# Exploring a minibinder against a bacterial acyl-CoA thioesterase

The target is a bacterial acyl-CoA thioesterase: MYKPYFRAIPGAPPPLRLTLNRQVRFEEVDSMGVVWHGRYPSFFEDGRVALGRRYGISYSDFIREGVPVPVRQIQIDYCHPLRFEDEFEIETILHWSDAARINFEYAIRNLQGRLVATGCTVQLMLDRDFNLLLGPPPFFAEFLRRWRQGDLV

The starting binder is: REYEKITISRDTAENLYLFDLITEEELEALIADVNGESDEVLSIEFKLAGKEKYLYSSNGEFYLYD

All structures and binding outcomes here are computed, not measured, with designs judged by how a model scores their interface.

## Step 1: R10V and L18Q

With the starting binder as the reference, what do R10V and L18Q in its first helix do?

Result: Predicted affinity decreases, and the reference stays. V10 still rests against target R7, without arginine's like charge, and binder D11 gains a salt bridge to R7. Q18 keeps the backbone hydrogen bond to target R72 but loses leucine's packing against Q73, while binder N15 loses contact with target L124. The lost packing may outweigh the improved charge balance.

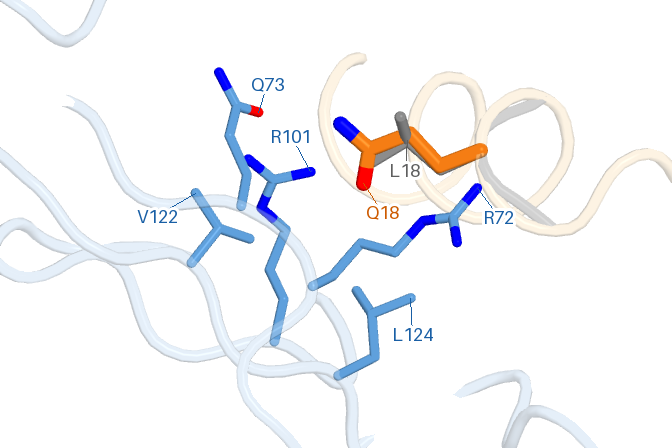
L18Q near target R72, Q73 and L124, with the old side chain gray, the new one orange and target residues blue. These views use one predicted model apiece and draw its polar contacts as dashes; the discussion ignores those that don't recur across predictions.

## Step 2: R10K and D11E

How do the charge-preserving helix replacements R10K and D11E fare?

Result: The variant is inferior by the score and is dropped. E11 retains aspartate's hydrogen bonds to target S97 and N103 and its salt bridge to R101. K10 keeps a positive charge near target R7 but no longer packs against it, and binder S9 loses its hydrogen bond to target D98. Side-chain shape seems to matter even when charge is conserved.

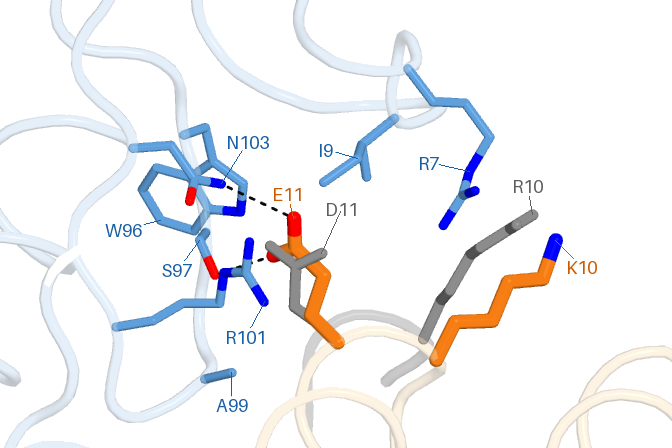
D11E and R10K with target R7, S97, R101 and N103.

## Step 3: D11N and A49N

What follows from placing asparagine in the helix and in a loop, through D11N and A49N?

Result: This is a predicted loss. Neutral N11 gives up target S97, N103 and the R101 salt bridge, hydrogen bonding to R7 and D98 instead. N49 only grazes target D127 and N131, whereas alanine sits against N131. A new salt bridge from binder D20 to target R72 apparently cannot compensate.

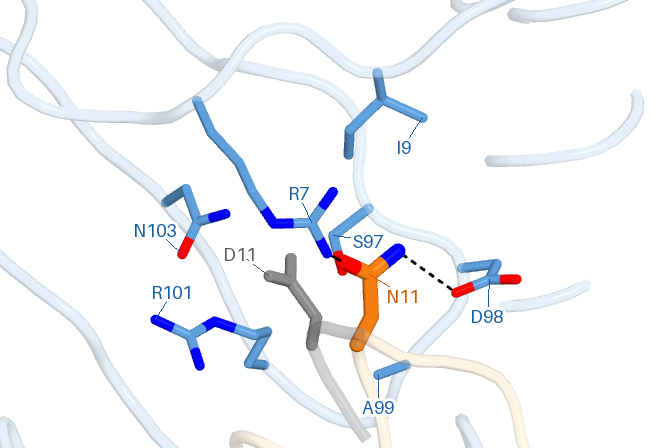
D11N among target R7, S97, D98, R101 and N103.

## Step 4: Y3K and T7H

What is the effect of Y3K and T7H, at loop positions near the binder's N-terminus?

Result: Predicted affinity increases, and this variant becomes the reference. T7 has no lasting contact, whereas the longer histidine hydrogen bonds to target D98. Neither tyrosine nor lysine at binder position 3 engages the target consistently, so the new bond is the likelier explanation, though it is not tested alone.

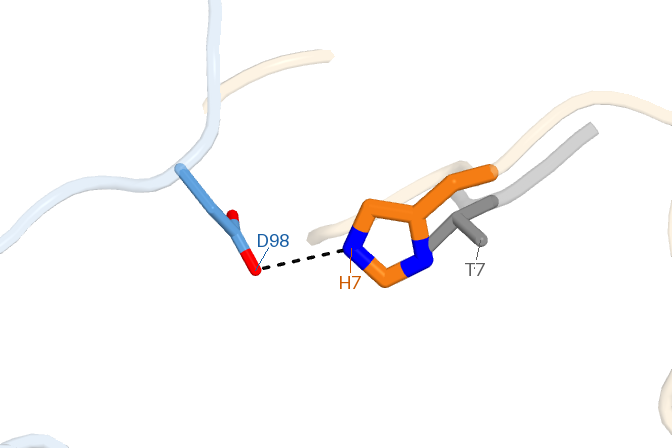
T7H beside target D98.

## Step 5: R10D, L16I, A49H and L64V

How does the binder respond to R10D and L16I in the helix, A49H in a loop and L64V in the third strand?

Result: Predicted affinity decreases sharply, so the reference stands. The model cannot place the variant reliably. In the reference, R10 and A49 lie against target R7 and N131, respectively, while L16 and L64 both skim target L134. The replacements could disturb these contacts or the binder's own fold.

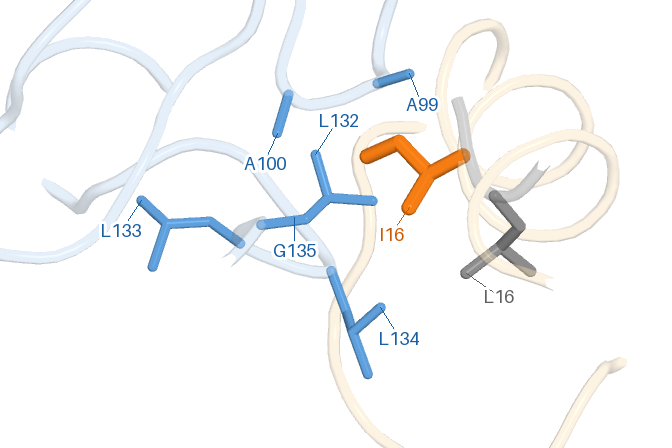
L16I, laid onto the reference pose, near target L132 and L134.

## Step 6: H7N, R10E, F19Y and D66S

What happens when loop replacements H7N and D66S join helix replacements R10E and F19Y?

Result: Predicted affinity is essentially unchanged, and nothing is carried forward. N7 preserves the bond to target D98, and E10 turns a like-charge pairing with target R7 into a salt bridge. Y19 adds contact with target L124 and a hydrogen bond to the F130 backbone, while binder position 66 remains unengaged. These attractive-looking contacts do not explain the tie.

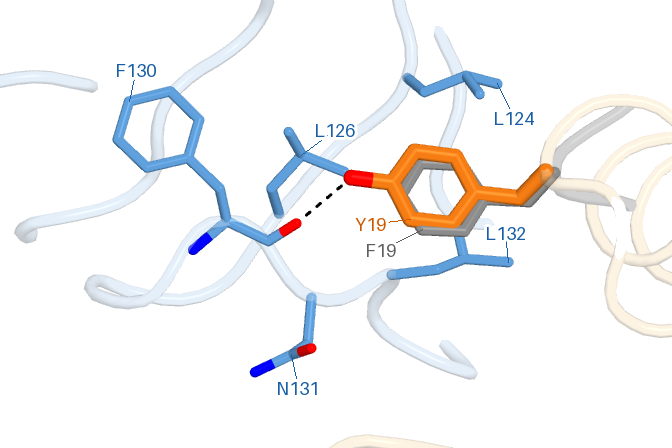
F19Y with target L124, L126, F130, N131 and L132.

## Step 7: E14L, N15Q and L18F

What comes of reshaping the helix face with E14L, N15Q and L18F?

Result: The set is predicted to destabilize the complex greatly, leaving no dependable pose. Leucine cannot reproduce E14's salt bridges to target R7 and R101. Glutamine may be too long to copy N15's hydrogen bonds to target R101 and the A100 backbone, and phenylalanine may crowd target R72 and Q73. Any of these could contribute.

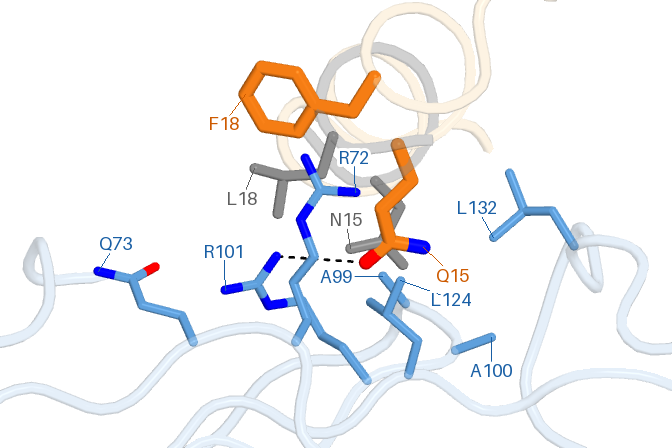
N15Q and L18F near target R72, Q73, A100 and R101.

## Step 8: R10Q, D11W, T12I and F19I

How do the helix replacements R10Q, D11W, T12I and F19I compare with the reference?

Result: The variant is far inferior by the score, and its placement is uncertain. D11W is a plausible cause, since a bulky neutral ring cannot mimic aspartate's network with target S97, R101 and N103. However, F19's aromatic packing also goes, and T12's light contact with target A99 and L134 may change.

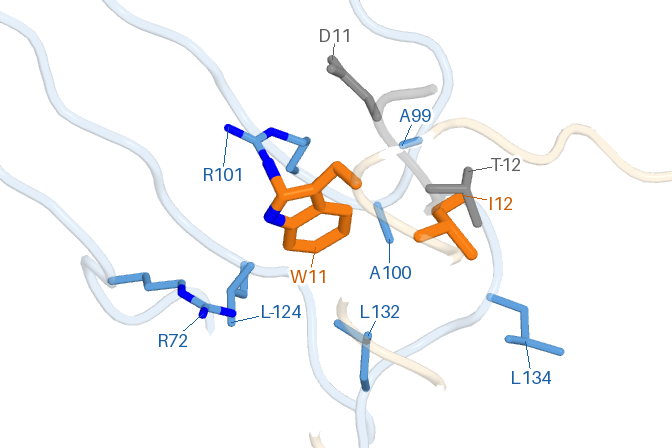
D11W and T12I near target A99, R101 and L134.

## Step 9: F19S and L48I

What do F19S in the helix and L48I in the first strand change?

Result: The variant is about level by the score, and the reference is kept. I48 meets target L134 as leucine does. Small, polar S19 only brushes target L124 and L132, giving up phenylalanine's packing against L126, N131 and L132. An aromatic ring therefore appears dispensable here.

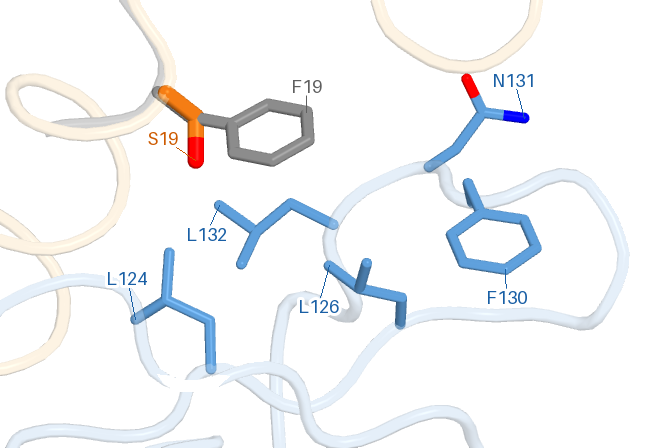
F19S facing target L124, L126, N131 and L132.

## Step 10: R10L and E14W

What if two charged helix residues turn hydrophobic, through R10L and E14W?

Result: The pair is predicted to destabilize the complex. L10 stays against target R7, but W14 hardly reaches R101 and forfeits both of glutamate's salt bridges. Binder I6, H7 and D11 also lose interactions with target L134, D98 and R101, respectively. New packing by binder L18 and L64 seems a poor exchange for charge pairing on this arginine-rich surface.

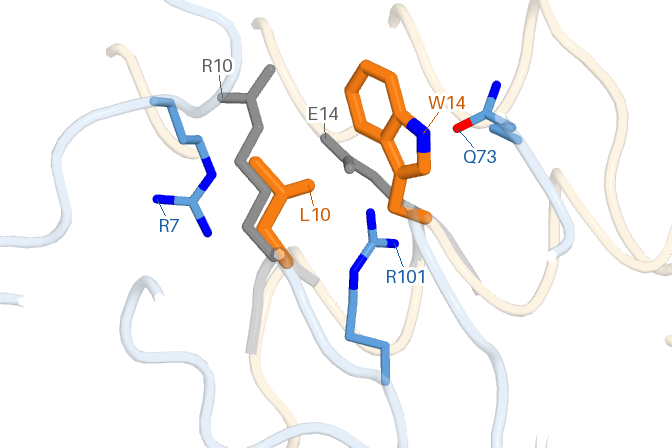
E14W and R10L with target R7, Q73 and R101.

## Step 11: K3Y, R10S and L18D

Where does the loop reversion K3Y lead when combined with R10S and L18D in the helix?

Result: The predicted loss is large. D18 keeps the backbone bond to target R72 and gains a salt bridge to R101, but loses leucine's packing against R72 and Q73. S10 lets go of target R7, Y3 makes no lasting contact, and binder I6, N15 and F19 each shed some packing. As in step 1, a polar residue seems a poor substitute for L18.

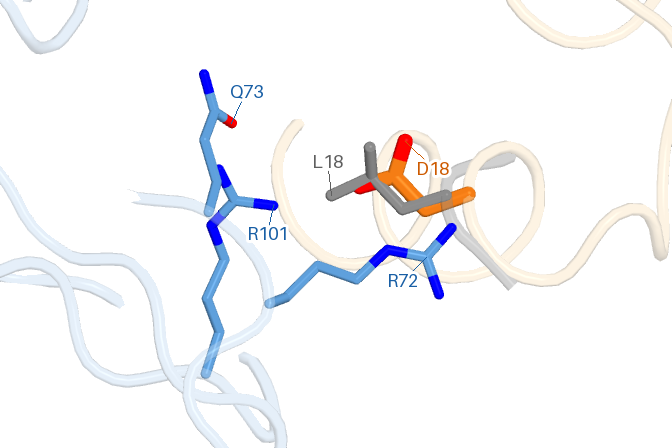
L18D beside target R72, Q73 and R101.

## Step 12: H7W, R10N, E14Y and L21Y

How does the design fare with H7W and L21Y in loops, plus R10N and E14Y in the helix?

Result: Predicted affinity decreases steeply, and no trustworthy pose emerges. Tyrosine lacks the charge that pairs E14 with target R7 and R101. Tryptophan may not preserve H7's bond to target D98, and Y21 adds bulk near target L132. Their separate effects remain unknown.

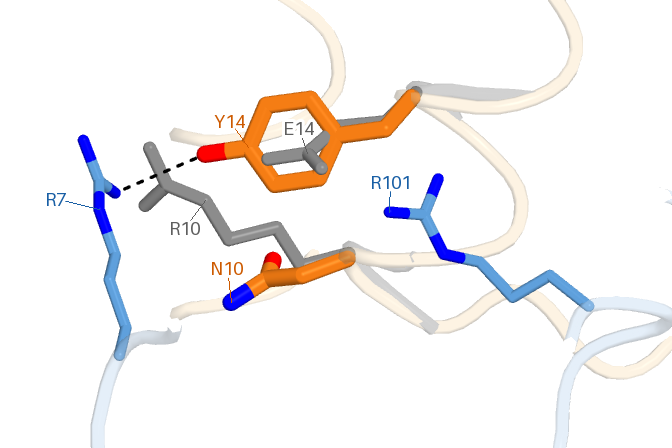
E14Y and R10N near target R7 and R101.

## Step 13: L21F and A49V

What is the effect of enlarging two nonpolar loop residues with L21F and A49V?

Result: The pair brings a large predicted loss, with no settled binding mode. In the reference, L21 lightly touches target L132 and A49 fits against target N131. These loops may have little spare room, but such modest contacts do not explain the size of the drop.

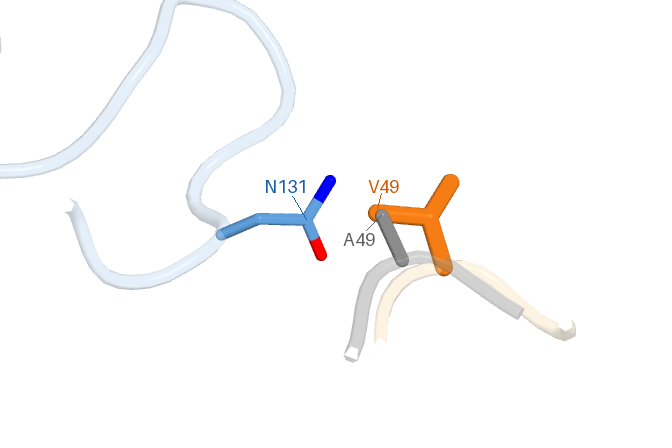
A49V next to target N131.

## Step 14: R10Q and L48F

What follows from R10Q in the helix and L48F in the first strand?

Result: Predicted affinity decreases. Q10 sheds the positive charge and hydrogen bonds to target R7 while still packing against it. F48 reaches target L132 as well as L134. The contacts leave the loss unexplained, a reminder that adding interactions need not improve a prediction.

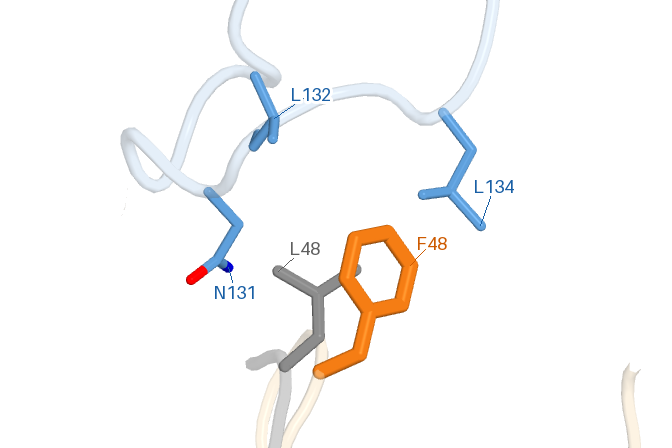
L48F with target N131, L132 and L134.

## Step 15: R10K, N15Q and L48K

How do R10K and N15Q in the helix combine with L48K in the first strand?

Result: They are predicted to destabilize the complex severely, and the pose is unresolved. K48 puts a charge where leucine meets the nonpolar target L134, and K10 retains the charge it shares with target R7. Q15 lengthens a side chain nestled among target R101, L124 and L132. Each is a possible liability.

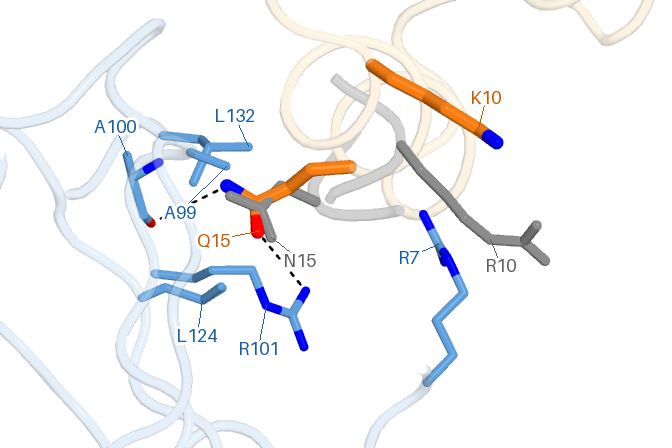
N15Q and R10K near target R7, A100, R101 and L124.

## Step 16: N15Q, L16N and A49N

What do the amide replacements N15Q and L16N in the helix and A49N in a loop produce?

Result: By the score, this design is far inferior, and it cannot be positioned with confidence. L16 scarcely contacts target L132 and L134, so making it polar may chiefly disturb the binder's own packing. Every variant with N15Q has suffered a large predicted loss, which suggests that asparagine's length matters, although other replacements always accompany it.

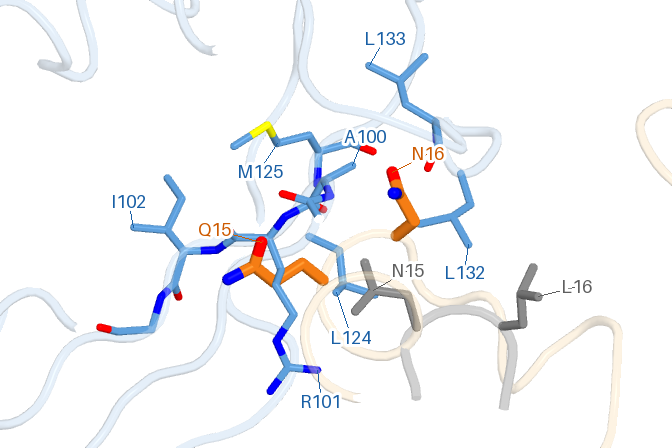
N15Q and L16N, laid onto the reference pose, near target A100, R101 and L132.

## Step 17: L16Q and L18F

What happens when two helix leucines change through L16Q and L18F?

Result: Predicted affinity decreases greatly, with no reliable pose to inspect. Polar Q16 might weaken the binder's fold, while the rigid F18 ring might fit target R72 and Q73 less well than leucine. Both readings agree with earlier steps, but neither is isolated.

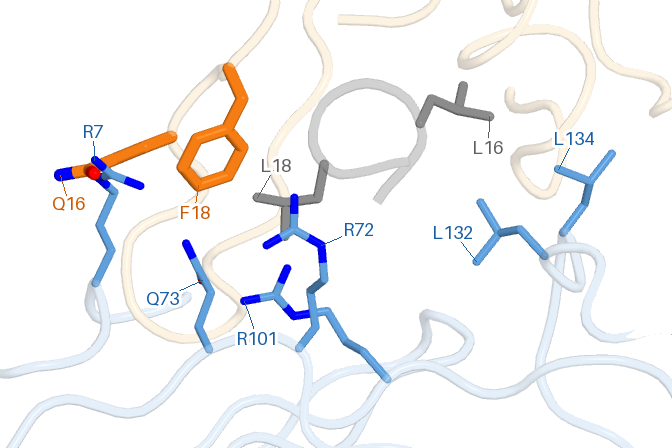
L18F and L16Q, laid onto the reference pose, near target R72, Q73, L132 and L134.

## Step 18: R10H, F19Y and E52T

How does the binder respond to R10H and F19Y in the helix, with E52T in the second strand?

Result: The variant is superior by the score and becomes the reference. H10, probably mostly neutral, packs against target R7 and hydrogen bonds to it. Y19 adds target L124 and a bond to the F130 backbone, and binder L21 and L48 now rest against target L132. Binder position 52 has no lasting contact either way. F19Y also appears in the tie at step 6, so the gain may depend on the combination.

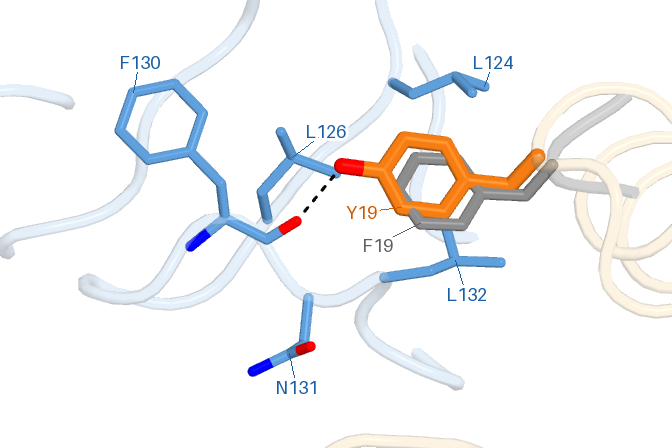
F19Y among target L124, L126, F130, N131 and L132.

## Step 19: R1S, H7N, Y19R and F62Y

What comes of R1S and H7N in loops, Y19R in the helix and F62Y in the third strand?

Result: The set is predicted to stabilize the complex and is carried forward. N7 keeps the bond to target D98. R19 loses target N131 but retains L124, L126, L132 and the F130 backbone bond, plausibly because arginine also combines a nonpolar stretch with a hydrogen-bond donor. Binder positions 1 and 62 have no persistent target partners, so the contacts do not explain the gain.

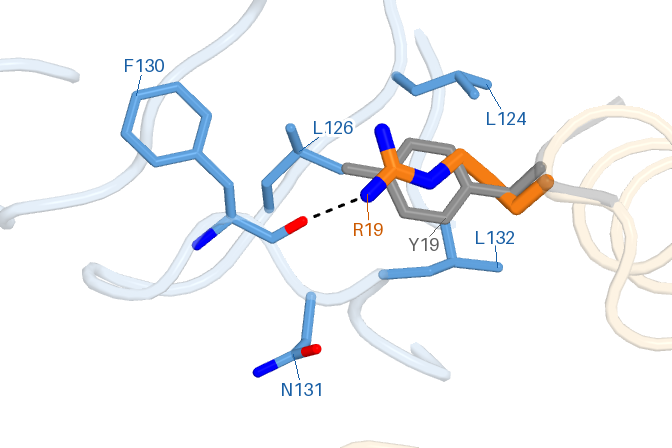
Y19R with target L124, L126, F130, N131 and L132.

## The final design

The step 19 variant is the best overall, far superior to the start by the score. It carries R1S, Y3K, T7N, R10H, F19R, E52T and F62Y.

Its sequence is: SEKEKINISHDTAENLYLRDLITEEELEALIADVNGESDEVLSIEFKLAGKTKYLYSSNGEYYLYD

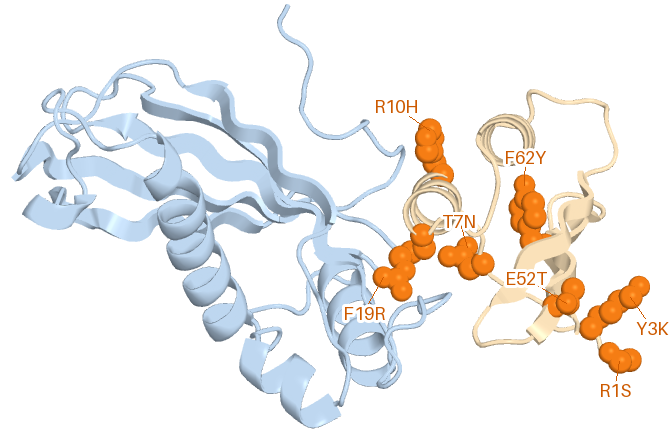
The final complex, with the target pale blue, the binder pale orange and side chains that differ from the start as orange spheres.

## What this target wants from a binder

The predictions favor a helix that meets the target's arginines with acidic and short polar side chains. Binder D11 pairs with target R7 and R101 and hydrogen bonds to S97 and N103. Binder E14 also pairs with target R101, and binder N15 bonds to both R101 and the A100 backbone. Nonpolar contacts flank this centre: binder L18 against target R72 and Q73, binder I6 and L48 against target L134, binder L21 against target L132, and the small binder A49 against target N131.

At the edges, the favored designs have histidine or asparagine at binder position 7 to reach target D98, and histidine at position 10 beside target R7. At binder position 19 they have tyrosine or arginine, which lies along the target's leucines and bonds to the F130 backbone, although serine appears tolerated.

The predictions disfavor variants that alter D11, remove E14's charge, lengthen N15, replace L16 or L18, or enlarge L21 or A49 in the binder. Because every step changes several residues, each of these preferences is an inference from combinations.